# Nanobody variants against a Cupin type-2 domain-containing protein

The target is a Cupin type-2 domain-containing protein from Pseudomonadota.

Target sequence: MKITRNGTASKAGPADYFTGTVRIDGPFSAEAPARAAGATVTFEPGARTNWHTHPLGQTLIVTQGVGWTQCEGGPKAEIRAGDIVWCPCQRRHWHGATATTAMTHIAVAEVLDGTAVTWMEPVADEDYLADLSD

Starting nanobody, numbered sequentially along the chain: DVQLVESGGGLVQAGGSLRLSCAASGFTVESDYEYWGRQAPGKGREWVSGIPPKSGPTAYASSVKGRFTISRDNAKNTLYLQMNNLKPEDTALYYCARVKLGPRQRRYWGQGTQVTVSS

The two are predicted to dock like this:
């Protein structure tokens, strides 16, 4: 049994992959043949990931606050603490805090052939500030 | 004014190659995130390949990985897409785009260049 403790030293989310202030805590990875990996990610207001894909999809477990997410081709949606979000395999998406509230989620993805994520362009303000779906 | 102009499209047989160019004015190539997208008839836009500022790692959509290569000539302020082993599924309007880095992160698009791959 392996327990990954939260509350160890935090790391900043790299500017290459995030807009705004992002903190990463408690990174974890499974031992082969399992392939799950992830971390706890905290977004300050206005912060978000770049557009990205996961070869085997991504699960987000929102633990605090309110955030936004969007799959390419779909509407921006609100996510809240307690929500579980499924981001489909190889579908471009992003997630982050709202413009005024912070958000924390656990992210879980699986490694396929050495890759868990392909990072793409930053989310332009036009997309980030778009209206939510009805 | 910021302008992006694509060229190099055309009709090509399956298995063939094309090289697309995107000439930019009003930008420095090194300061913006640059990418190629495409839109096939009756389908949504698809991100194809991107190159981050300052020579970070390039990225590719799974559908083109191993066949397409993105590159940049900073002296010419020009983005390229080398497309090899083309398939009919690659038929689309290809456009370049940039996300301008700075206090306002705006996205800019070119008009596109048509690529048609016959079987």

All structures here are computer models, and every effect on binding is predicted from them rather than measured.

## Round 1

What does L101Y/R107E do to the starting nanobody?

It is predicted to be very damaging. In the binder's CDR3, L101 only grazes target P122, while R107 rests on target A124 and forms salt bridges with E126 and D127. The variant has no reliable pose. Glutamate facing two acidic residues is a likely cause, though the tyrosine may contribute. The starting design remains the parent.

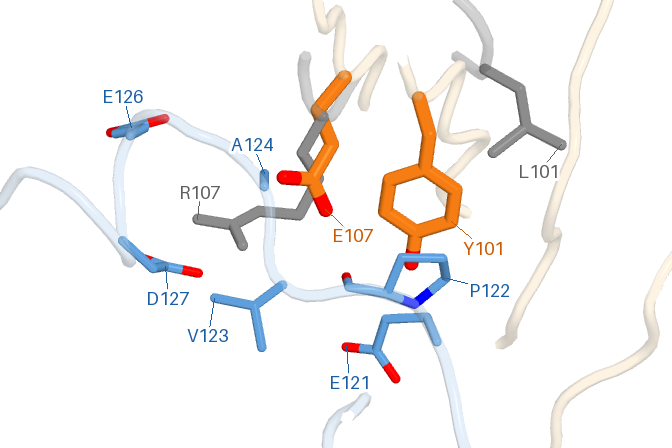
L101Y/R107E laid onto the parent's pose near target P122, A124, E126 and D127, with old side chains gray, new ones orange and target residues blue. Here and below, any dashes link polar atoms that lie close in one sampled model; the discussion ignores those that don't recur across predictions.

## Round 2

How does E34M/Q105V compare?

It scores far above the parent and replaces it. In CDR3, V105 keeps glutamine's backbone-to-backbone hydrogen bond with target D125, adds another backbone hydrogen bond to that residue and packs against target A124. A compact nonpolar side chain plausibly suits the alanine. Binder position 34, in CDR1, makes no lasting target contact before or after, but could act indirectly, so neither swap earns sole credit.

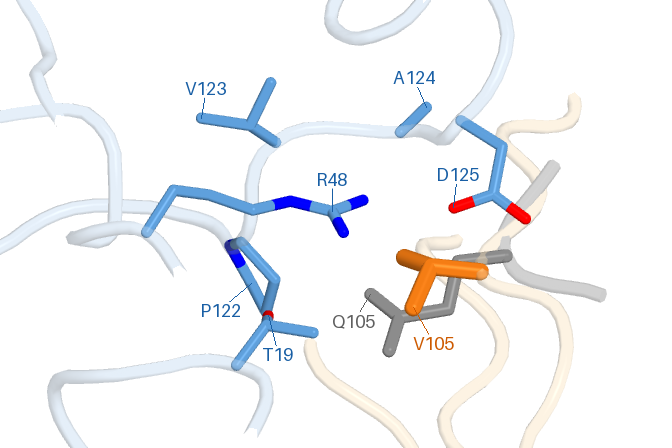
Q105V beside target A124 and D125.

## Round 3

What follows from Y35N/P103K?

The modelled interaction gets much weaker, and both swaps are dropped. The parent's Y35, in CDR1, lies against target E121, and its P103, in CDR3, just brushes target D125. The variant cannot be placed with confidence. Asparagine offers less packing surface than tyrosine, and losing proline may loosen the loop; either could be responsible.

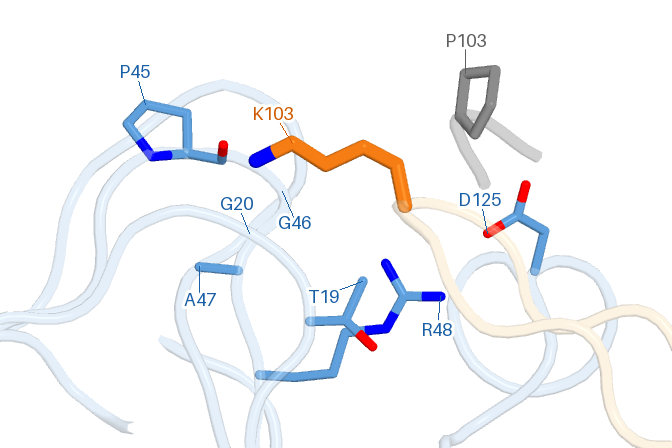
P103K laid onto the parent's pose near target T19, R48 and D125.

## Round 4

Where does V105T/R107E stand?

It scores far below the parent and yields no dependable pose. Threonine closely matches the shape of the valine that sits on target A124. Glutamate at binder position 107 is the sharper change, reversing the charge that pairs with target E126 and D127. Since round 1 shares this swap and this outcome, repulsion is the likelier explanation.

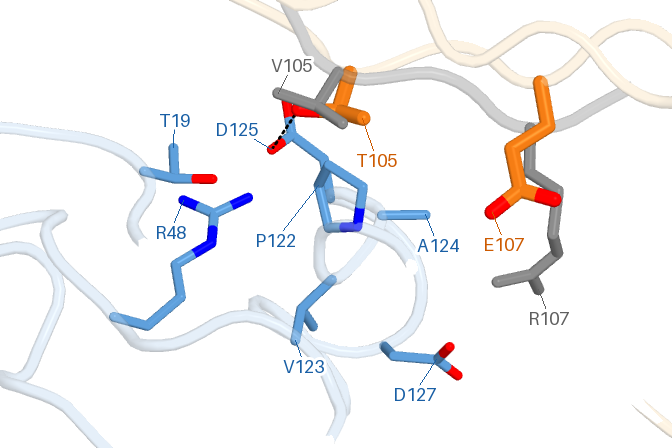
V105T/R107E with target A124, D125 and D127.

## Round 5

What is the effect of L101K/R106L, both in CDR3?

The pair is predicted to be advantageous and is carried forward. Where leucine scarcely reaches target P122, K101 packs against it and hydrogen bonds to the backbone of target A15 and F18. Lysine seems suited to both jobs, with a carbon chain for the proline ring and an amino tip for backbone carbonyls. The binder's R106 only skims target A124, and L106 has no persistent contact. The contacts point to lysine, although the swaps are not tested apart.

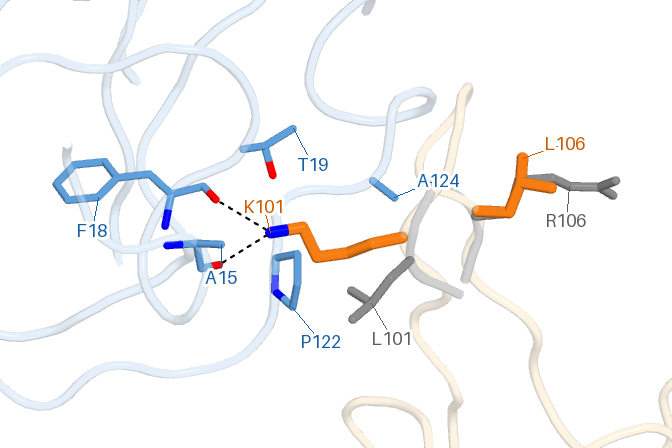
L101K/R106L with target A15, F18, P122 and A124.

## Round 6

How does the design respond to Y35H/K101W?

It scores far below the new parent, and the nanobody shifts on the target. Binder position 35 leaves target E121, with histidine packing and hydrogen bonding at target D16 and Y17. W101 lies on target A116 and V117, in place of lysine's contacts with A15, F18 and P122. These new contacts apparently do not make up for the original arrangement.

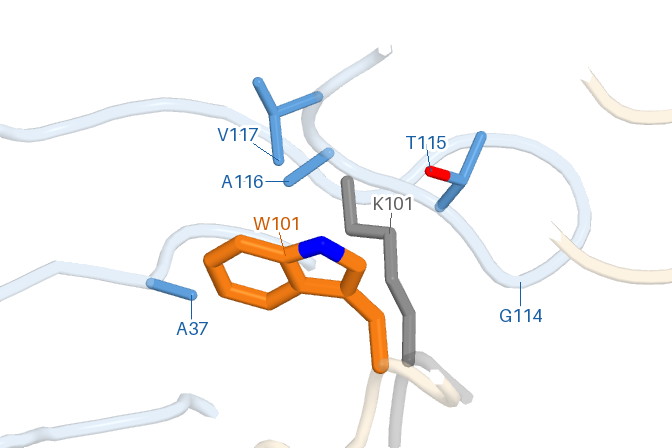
K101W near target A116 and V117, with the old binder laid onto the new pose.

## Round 7

What comes of E30S/V105T?

It is predicted to be tolerated, scoring about level with the parent, which stays. Binder position 30, in CDR1, has no regular target contact in either form. T105 preserves valine's packing on target A124 and both hydrogen bonds with D125, probably because it has the same branched shape. This adds to the case against R107E in round 4.

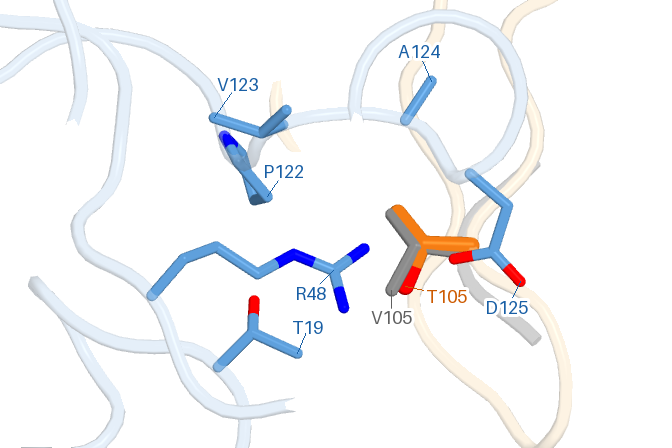
V105T next to target A124 and D125.

## Round 8

How does Y33R/A59L fare?

The modelled interaction gets weaker. In CDR1, Y33 spreads across target M120, E121 and P122. Arginine retains only the M120 packing, while adding a hydrogen bond to that residue's backbone and a salt bridge with target D16. In CDR2, leucine packs on target T118, which alanine hardly reaches. Binder W47 and V99 also gain contacts, with target E72 and A124 respectively. The broad aromatic packing may be worth more than all these additions, though leucine could share the blame.

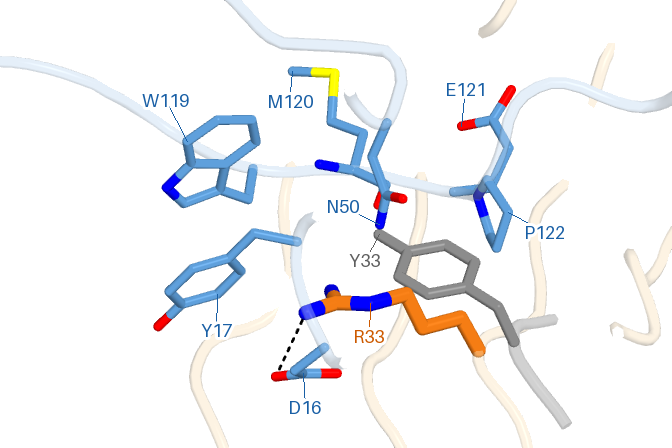
Y33R among target D16, M120, E121 and P122.

## Round 9

What happens with V105S/L106R?

The variant scores below the parent. S105 keeps both hydrogen bonds with target D125 and adds a third, but neither it nor binder R107 now packs on target A124. The restored R106 makes only glancing contact with target A124 and E126. Serine lacks the methyl group that valine and threonine offer, so lost packing is a reasonable explanation, although position 106 may also count.

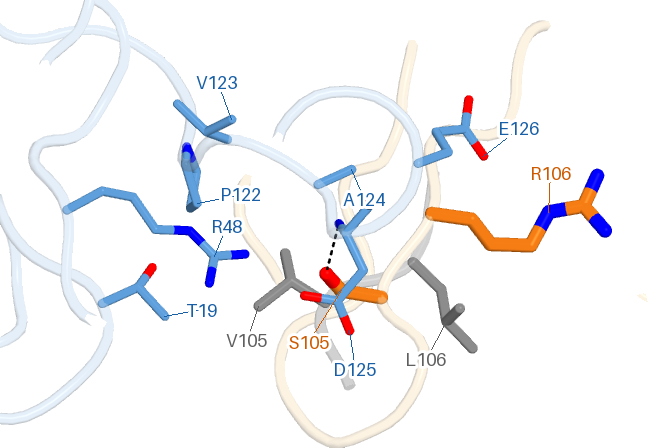
V105S/L106R alongside target A124, D125 and E126.

## Round 10

What is predicted for Y33T/R107F?

It is predicted to be severely damaging, with no trustworthy pose. Threonine is probably too short to cover target M120, E121 and P122 as the binder's tyrosine does. Phenylalanine cannot replace arginine's salt bridges with target E126 and D127. Two parts of the interface change together, so their costs cannot be separated.

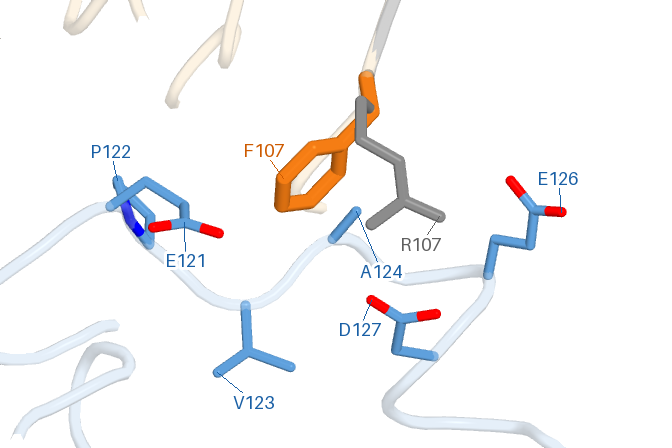
R107F laid onto the parent's pose near target A124, E126 and D127.

## Round 11

How does M34E/K101N affect the complex?

The modelled interaction gets far weaker, and the nanobody's placement becomes uncertain. Asparagine is shorter than lysine and may fail to reach the backbone of target A15 and F18 while resting on P122. Binder M34 has no stable target contact, so contacts cannot explain any cost of restoring glutamate. Still, this round and round 2 are both consistent with a preference for methionine.

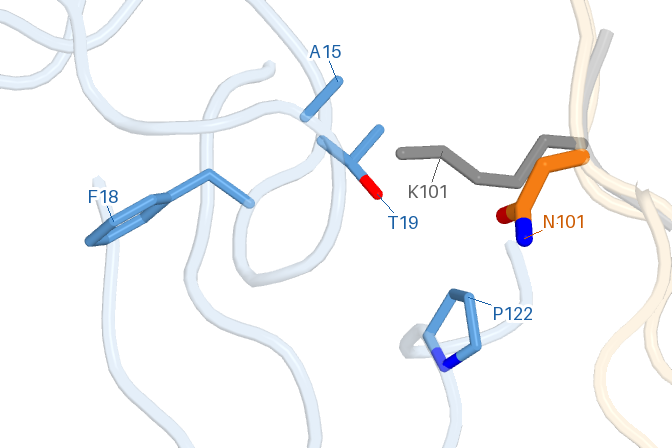
K101N laid onto the parent's pose beside target A15, F18 and P122.

## Round 12

What about two lysines, Y33K/V105K?

They score far below the parent, leaving no credible pose to inspect. The binder gives up the aromatic ring on target M120, E121 and P122 and the compact valine on target A124. Although this stretch of the target is acidic, extra positive charge seems a poor substitute for side chains that fit its shape.

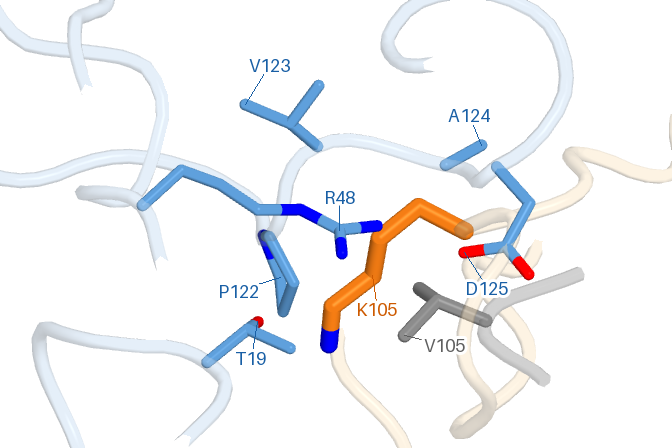
V105K laid onto the parent's pose near target R48, A124 and D125.

## Round 13

Where does A59I/V105R rank?

It scores below the parent. I59 turns alanine's faint contact into packing on target T118 and M120. R105 keeps valine's contacts with target A124 and D125, and also packs on P122 and hydrogen bonds to T19. Meanwhile, binder K101 loses its hold on target A15, F18 and P122. The long arginine may be crowding the lysine out of their shared patch.

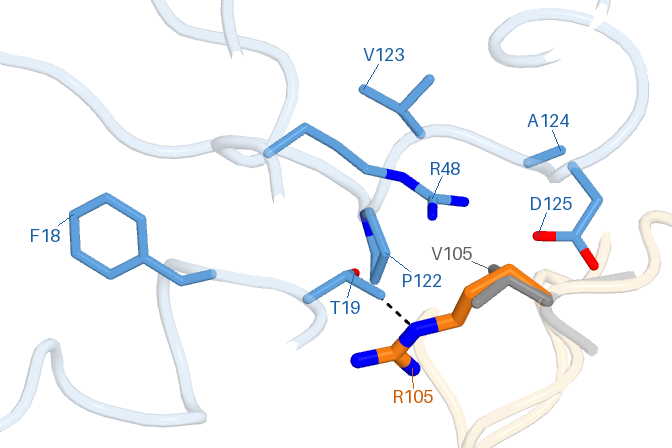
V105R among target F18, T19, P122, A124 and D125.

## Round 14

What does V105R/R107D bring?

It is predicted to be highly damaging, and no convincing pose emerges. Aspartate at binder position 107 would face target E126 and D127 with a like charge, echoing the glutamate variants. An arginine in place of the valine on target A124 evidently does not compensate, and may carry its own cost.

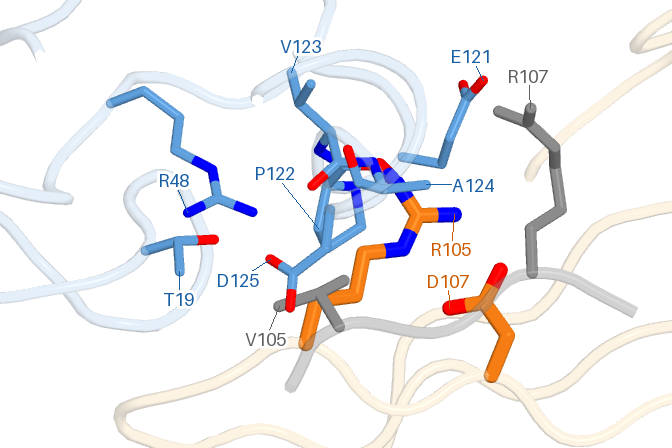
V105R/R107D with target T19, P122, A124 and D125.

## Round 15

How does K101F/R107H turn out?

The modelled interaction gets weaker. F101 packs on target T19 and P122 but cannot make lysine's hydrogen bonds. H107 lies against target E121 and A124 and hydrogen bonds to the P122 backbone, without arginine's salt bridges. Elsewhere, binder Y33 gains hydrogen bonds to the target backbone and binder R104 meets target D125, while binder V99 leaves target E121. The new contacts appear not to repay those of the two charged side chains.

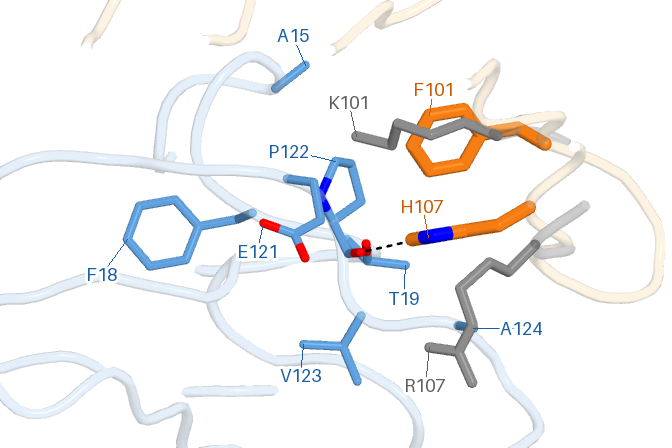
K101F/R107H with target T19, E121, P122 and A124.

## Round 16

What results from Y35L/V105E?

The variant scores far below the parent. L35 still packs on target E121, and binder A59 gains packing on target M120. E105 keeps the hydrogen bonds with target D125, engages T19 and forms a salt bridge with R48. However, it loses the A124 packing and brings a negative charge close to D125. That trade may be costly, as may the loss of the aromatic ring at binder position 35.

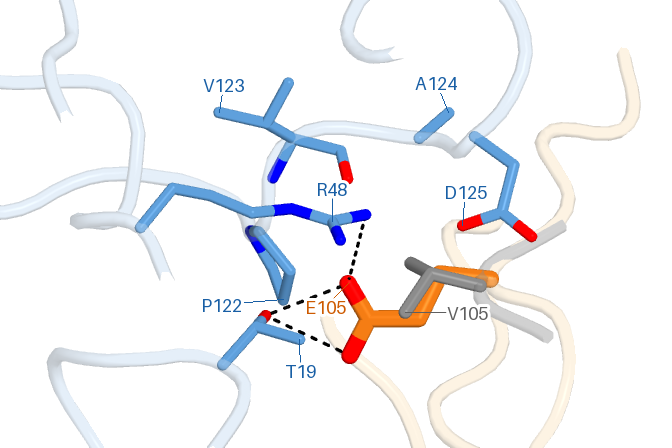
V105E beside target T19, R48, A124 and D125.

## What does this target want from a binder?

The best design is the round 5 variant, which carries E34M/L101K/Q105V/R106L and scores far above the start.

Final sequence: DVQLVESGGGLVQAGGSLRLSCAASGFTVESDYMYWGRQAPGKGREWVSGIPPKSGPTAYASSVKGRFTISRDNAKNTLYLQMNNLKPEDTALYYCARVKKGPRVLRYWGQGTQVTVSS

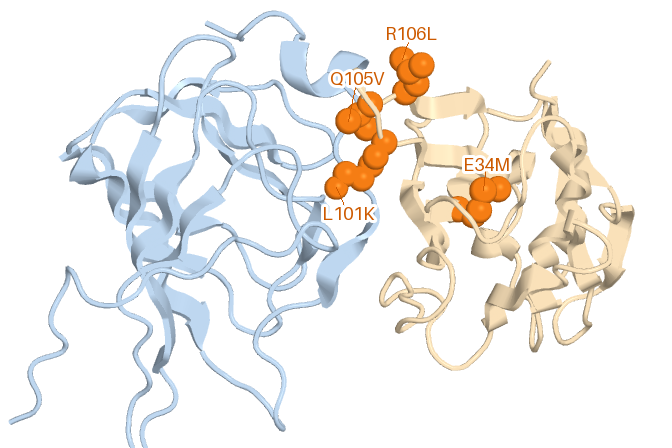
The whole final complex, with the target pale blue, the binder pale orange and side chains that differ from the start as orange spheres.

Its confidently modelled interface centres on the target stretch from M120 to D127. The predictions favor arginine at binder position 107, opposite target E126 and D127, and lysine at 101, reaching the backbone of target A15 and F18. At binder position 105 they favor a small branched side chain, valine or threonine, that covers target A124 while the backbone pairs with D125.

They also favor keeping the binder's Y33 and Y35, which together cover target M120 to P122, although each is only ever changed alongside another residue. Framework W47 and CDR3 V99 pack on the same stretch and are untested. Binder M34 and L106 accompany the gains without a contact to explain any contribution.

The predictions argue most consistently against an acidic residue at binder position 107. Variants with serine or a long charged side chain at 105 also score lower, as do several that gain new contacts at the expense of existing ones.